# Mutating a nanobody against a Methylomonas TrfB domain protein

The target is the TrfB transcriptional repressor protein domain-containing protein from Methylomonas.

Target sequence: MPAKRRLTEREFASVRPLLRISPERQDAAYAVLVANESYTTVAAQYGCSRQSIGDAVNSVWDTYQKVLASQAAEDDSLIPPGWERVTLVAPTEIISAFRNVINAFRHESEKSGH

Starting nanobody, numbered sequentially along the chain: QVQLVQSGGGLVQAGGSLRLSCAASVRTFTILRLGWYRQAPGKQRELVADISMAGNTKYADSGKGRFTISRDNAKNTVYLQMNRLKPEDTAVYYCHARVYPDNPEDAWGQGTQVTVSS

A model of the two together, with the target as the first chain:
């Protein structure tokens, strides 16, 4: 069989707000992609066809692939080698100081002309 | 059989917070939805909140914005965080599980008293 499509709890959670399918279909896709249940078992659990479950799984999988593609395009265009993006919560004065340090470092790098 | 063991609850002053927990024992059953119902004296048992395997939530209007349901699928445990509690929230709170296969179709916890004093 082809490589089995799987998602972690975190990966599924990251795409769930973007899904356009019904909550019942989301639950069916979760059972397959995260819980690793067979299509036959999930069909019985939800009283629906294997084709309906396949459609739900495909919808979730395709949405996740689009998220990955979007992130890859953004990362390639916005983050220089040796740099990384982080998100943090801190006092405003600490954030300002951090930004000043980063700006100074970036400014010096541009002066070097390389 | 599915057994639901509740913890949390008790007496709290108005404006306070409580966290209810409910752990489900599992054997041959899949727990499709976990949730909380409550029943005040002389009233019908009513839904408070529930959550599916995928994390899809449903909240009753009475607690919307104040109550948050969450689920740990690895532990088959559901939590209800209740903030800004009001005397009207005083009730016996019951954990509920919708399971598969359908025999039994539903499971209920033993109930825990939540009392909110003014």
């Amino acid at each position: 069989m082809p490589a089995k499509r799987r998602l972690t709890e975190r990966e599924f959670a990251s795409v769930r707000p973007l899904l356009r399918i019904s909550p019942e279909r989301q639950d069916a896709a979760y059972a397959v992609l995260v819980a690793n249940e067979s299509y036959t078992t999930v069909a019985a659990q939800y009283g629906c066809s294997r084709q309906s479950i396949g459609d739900a799984v495909n919808s979730v999988w395709d949405t996740y692939q689009k998220v990955l593609a979007s992130q890859a395009a953004e990362d390639d265009s916005l983050i220089p080698p040796g740099w990384e993006r982080v998100t943090l919560v801190a006092p405003t004065e600490i954030i300002s100081a951090f930004r000043n340090v980063i700006n100074a470092f970036r400014h010096e790098s541009e002066k070097s002309g390389h | 059989q599915v057994q639901l063991v509740q913890s949390g609850g008790g007496l709290v002053q108005a404006g306070g917070s409580l966290r209810l927990s409910c752990a489900a024992s599992v054997r041959t059953f899949t727990i499709l939805r976990l949730g909380w119902y409550r029943q005040a004296p002389g009233k019908q048992r009513e839904l408070v909140a529930d959550i599916s395997m995928a994390g899809n939530t449903k909240y009753a209007d009475s607690g919307k914005g104040r109550f948050t349901i969450s689920r740990d699928n690895a532990k088959n445990t559901v939590y209800l965080q209740m903030n800004r509690l009001k005397p009207e929230d005083t009730a016996v709170y019951y954990c509920h599980a919708r399971v598969y296969p359908d025999n039994p179709e539903d499971a209920w916890g033993q109930g825990t008293q939540v009392t909110v004093s003014s």

All structures and binding effects here are computed, and none has been tested experimentally.

## N56Q+Y100Q

In the binder, CDR2 residue N56 hydrogen-bonds to target R16 and touches P23, while CDR3 residue Y100 rests against target A44 and Q45. The double mutant is predicted to be a poorer binder. It has no reliable pose, and neither mutation can be blamed separately. The starting nanobody remains the working design.

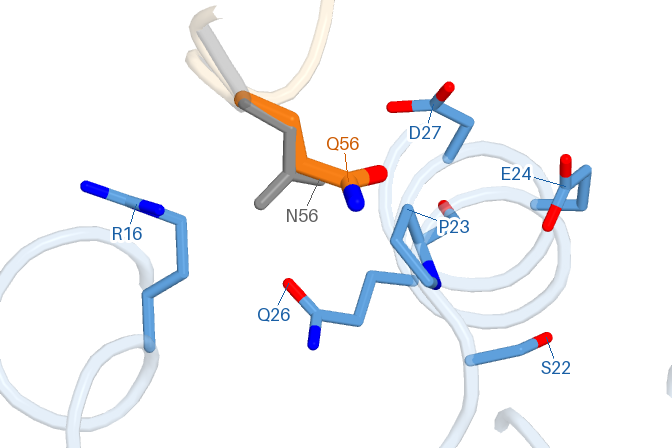
N56Q overlaid on the earlier pose near target R16 and P23, with the old side chain gray, the new one orange and target residues blue. Throughout, dashed lines are the polar contacts of just the one model drawn; the description keeps to bonds found in a majority of the models.

## T28L

Binder T28, in CDR1, makes no consistent target contact. Predicted affinity decreases after T28L. The modelled placement is uncertain, and contacts do not explain the loss. Threonine stays.

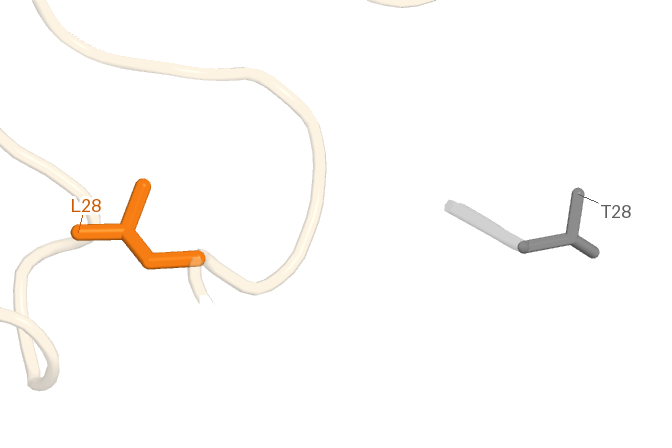
T28L overlaid on the earlier pose, with no target residue near enough to draw.

## T30I

Binder T30, also in CDR1, hydrogen-bonds to target Q45. T30I is expected to leave the nanobody binding less tightly. No dependable pose emerges, though losing the hydroxyl may matter. The mutation is dropped.

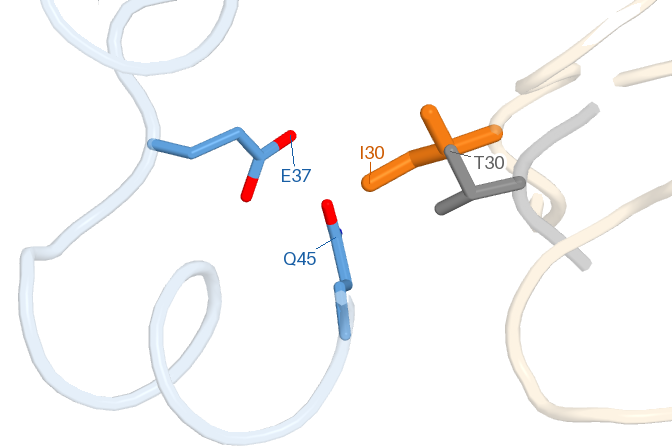
T30I with target E37 and Q45.

## M53L+V99F

Binder M53, in CDR2, lies against target Y30, whereas binder V99, in CDR3, has no lasting contact. With both mutations, the complex is predicted to form far more readily, and this becomes the working design.

L53 fits against target D27, Y30 and A31, while F99 finds no steady partner. The pose shifts: binder R27 gains a salt bridge to target E37, and binder F29 meets target A31 and E37. Binder T30 loses its hydrogen bond to target Q45, and binder A54 and N56 leave target Y30 and P23, respectively. Branched leucine may suit this helical surface, but neither mutation can be credited alone.

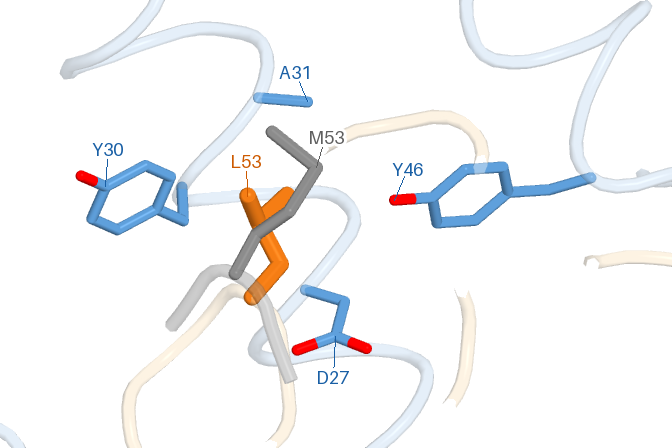
M53L with target D27, Y30, A31 and Y46.

## Y100R

Binder Y100 now touches target E24, D27 and Y46 and hydrogen-bonds to D27. Predicted binding after Y100R is much weaker, with no trustworthy pose. Despite the acidic neighbours, a positive charge apparently cannot replace the phenolic ring. Tyrosine stays.

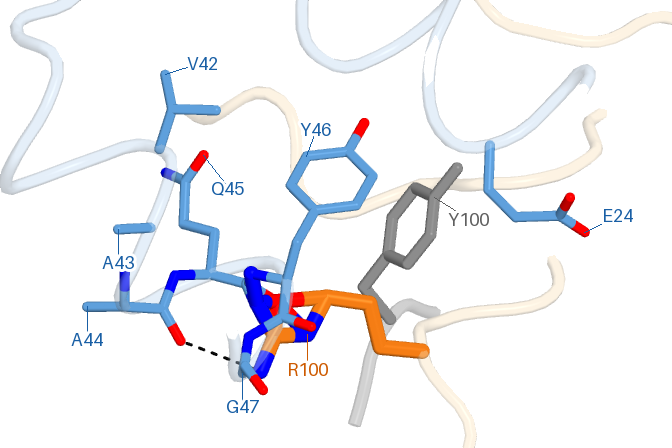
Y100R with target E24, Q45 and Y46.

## D102G

Binder D102, in CDR3, leans on target Q45. The D102G design is modelled as a weaker binder and is set aside. Glycine loses the contact and may also make the loop too flexible.

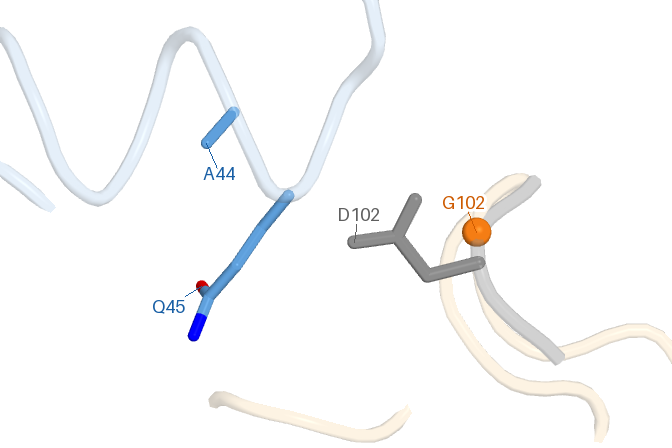
D102G with target A44 and Q45.

## L32Q

Binder L32, in CDR1, only grazes target E24 and D27. Computed affinity increases greatly with L32Q, which joins the working design. Q32 merely brushes target D27, but binder F29 gains contacts with target V42 and Y46. A polar side chain probably suits the acidic surroundings better and may let the loop settle.

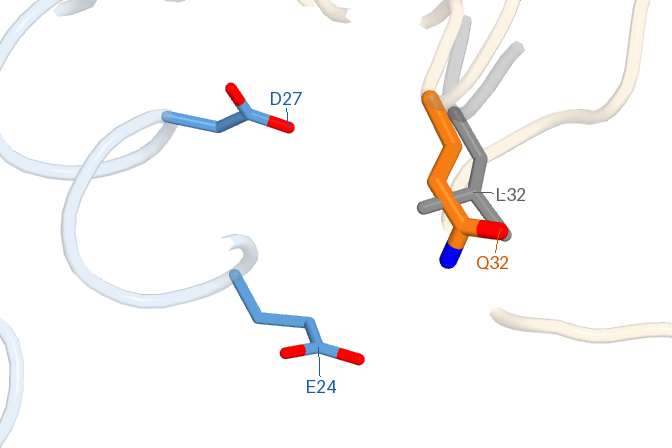
L32Q with target E24 and D27.

## T30V+P101T

Binder T30 rests against target Q45, which binder P101 in CDR3 just reaches. Together, the mutations are expected to loosen binding, and neither is kept. Both new residues make much the same contacts as before, leaving the loss unexplained.

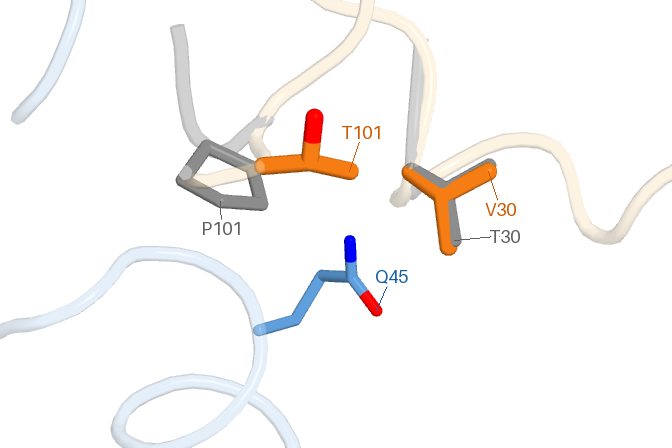
T30V+P101T with target Q45.

## Q32K+G55Y

Binder Q32 has only marginal contact with target D27, as does binder G55, in CDR2, with target R16. The mutated complex is predicted to form more readily, and both mutations are carried forward.

K32 forms a salt bridge with target E24. Y55 hydrogen-bonds to target E9 and Y30 and lies against the latter, although binder A54 loses a backbone hydrogen bond to target R16. Charge pairing and added aromatic surface could each contribute.

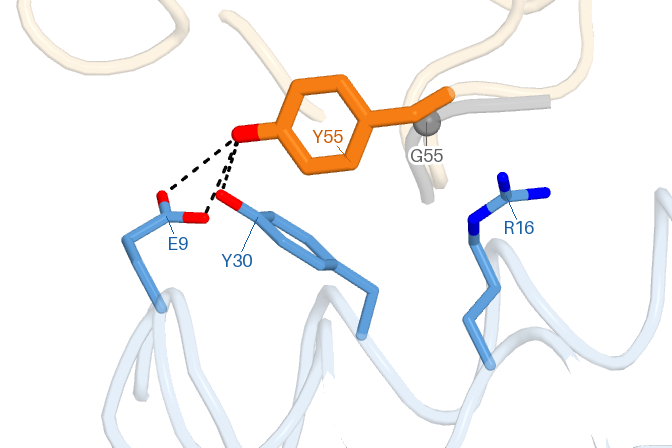
G55Y with target E9, R16 and Y30.

## L53M+Y100F

Binder L53 contacts target D27, Y30 and A31, with a backbone hydrogen bond to D27. Binder Y100 contacts target E24, D27, Q45 and Y46, hydrogen-bonding to D27 and, through backbone, to Q45. Modelled binding after the two mutations is far weaker, so both are dropped.

Both positions lose target D27, and F100 keeps only its packing with target Q45 and Y46. Binder F29 also loses contacts. Disengaging from the aspartate is a plausible cause, though this design cannot apportion blame.

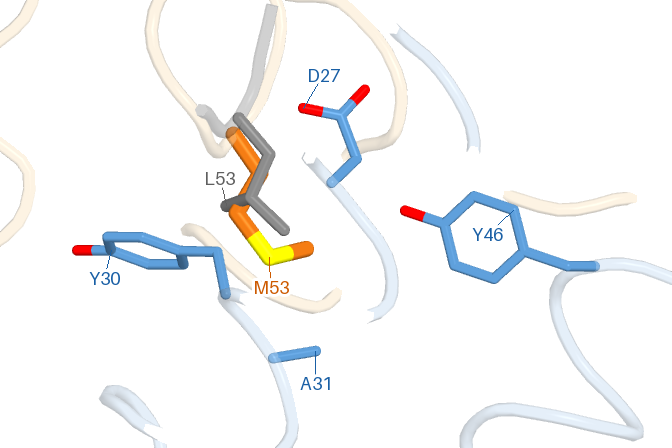
L53M with target D27, Y30, A31 and Y46.

## Y55G+N56S

Binder Y55 hydrogen-bonds to target E9 and Y30, and binder N56 to target R16 and Q26. This design is predicted to be a severely compromised binder and is discarded. Its pose is unresolved, but the smaller residues probably cannot reach those partners.

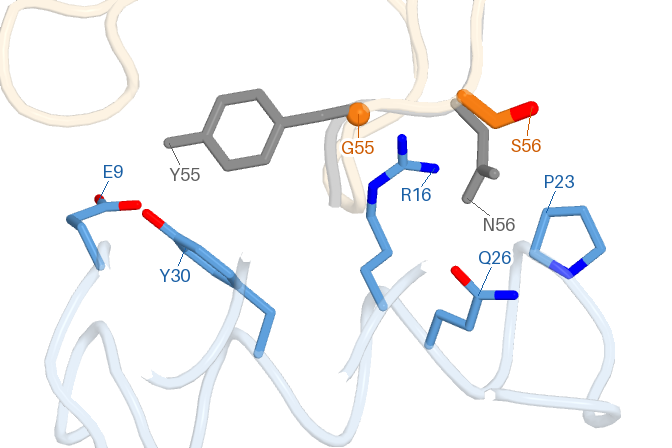
Y55G+N56S overlaid on the earlier pose near target E9, R16, Q26 and Y30.

## A54L+Y55T

Binder A54 nestles against target F12, Q26 and D27, with a backbone hydrogen bond to D27, while binder Y55 engages target E9 and Y30. Predicted affinity falls sharply with these mutations, and no clear pose is found. Leucine may crowd the alanine's niche, and threonine lacks tyrosine's reach. Neither is kept.

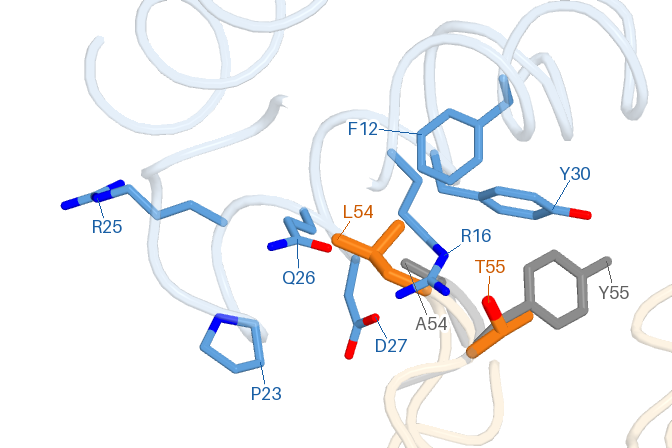
A54L+Y55T overlaid on the earlier pose near target F12, Q26, D27 and Y30.

## Y100F

Binder Y100 spans target E24, D27, Q45 and Y46, hydrogen-bonding to D27 and Q45. Y100F alone is expected to leave the nanobody binding far less tightly.

F100 still touches target Q45 and Y46 but loses the other contacts and the hydrogen bonds. Binder F29 parts from target Y46, and binder T30 from target Q45. Since only a hydroxyl is removed, its bond to target D27 likely anchors the wider arrangement. Tyrosine is retained.

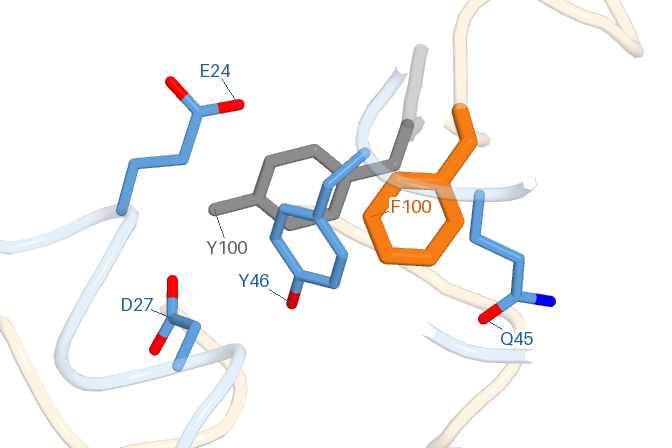
Y100F with target E24, D27, Q45 and Y46.

## R27K

Binder R27, in CDR1, forms a salt bridge with E37 in a target loop. After R27K, the complex is predicted to form about as readily. Lysine scarcely reaches the glutamate, suggesting that the bridge matters little, at least while the positive charge remains. The working design keeps arginine.

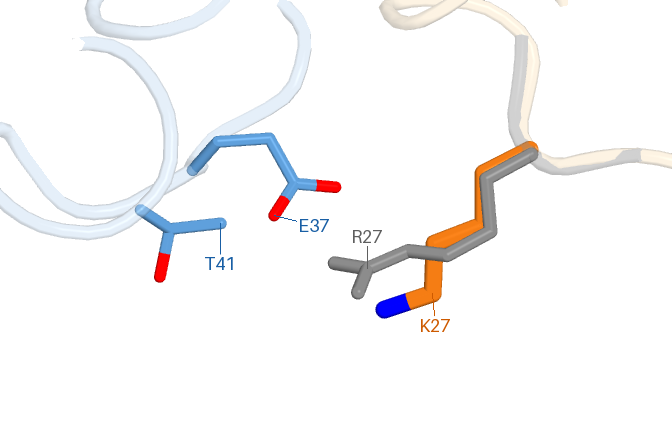
R27K with target E37 and T41.

## Y55G

Binder Y55 lies against target Y30 and hydrogen-bonds to it and to E9. Computed binding after Y55G alone is much weaker, and the placement becomes uncertain. The tyrosine's contacts therefore appear important even with binder K32 present, and it stays.

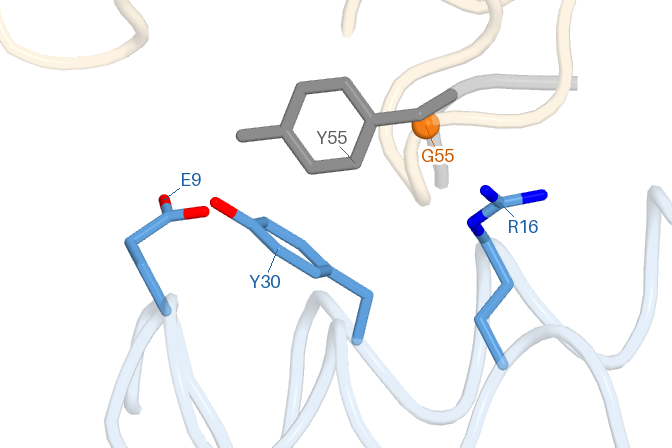
Y55G with target E9, R16 and Y30.

## L53M+Y55G

Binder L53 and Y55 share target Y30, with the leucine also touching target D27 and A31, and the tyrosine target E9. The double mutant is modelled as a far poorer binder and is not adopted.

M53 keeps the packing but loses the backbone hydrogen bond to target D27. G55 only skims target R16, and binder F29 leaves target A31 and Y46. Losing tyrosine could suffice to explain this, so methionine's own effect remains unknown.

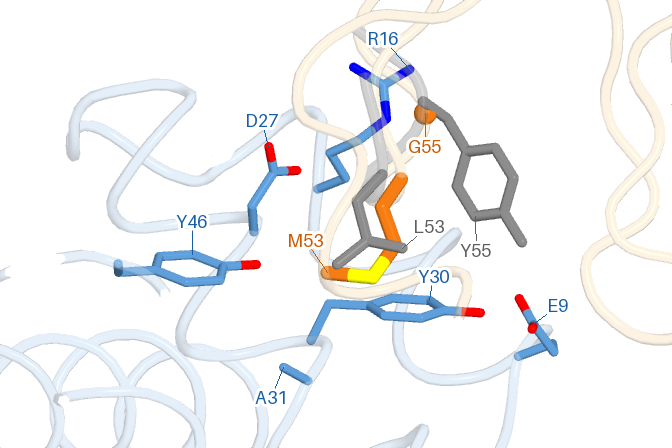
L53M+Y55G with target E9, R16, D27, Y30 and A31.

## The final design

The best design carries L32K+M53L+G55Y+V99F. It has a confidently modelled interface and is predicted to bind far better than the starting nanobody.

Final sequence: QVQLVQSGGGLVQAGGSLRLSCAASVRTFTIKRLGWYRQAPGKQRELVADISLAYNTKYADSGKGRFTISRDNAKNTVYLQMNRLKPEDTAVYYCHARFYPDNPEDAWGQGTQVTVSS

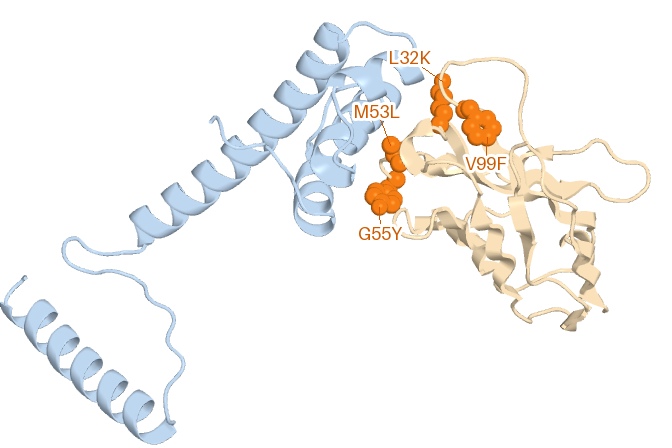
The final complex, with the target pale blue, the binder pale orange and side chains that differ from the start as orange spheres.

## What the target wants from a binder

The predictions most clearly favor tyrosines at binder positions 55 and 100, where they combine packing with hydrogen bonds. The first engages target E9 and Y30, and the second links target D27 with Q45 and Y46.

The favored CDR2 also holds target D27 through binder S52, L53 and a small A54, while binder N56 bonds to target R16 and Q26. Binder framework residue N73 adds a bond to target Y30. In CDR1, aromatic F29 covers a target patch including A31, V42 and Y46, and T30 meets target Q45. Binder position 32, beside acidic target E24 and D27, favors a polar residue such as glutamine or lysine over leucine. Binder position 27 accepts arginine or lysine.

The predictions argue against removing the binder's Y55 ring or Y100 hydroxyl, or trading Y100 for a positive charge. They also disfavor glycine at binder position 102 and the hydrophobic replacements tried at 28 and 30. Enlarging binder A54 or altering N56 looks risky, though that evidence comes only from paired mutations.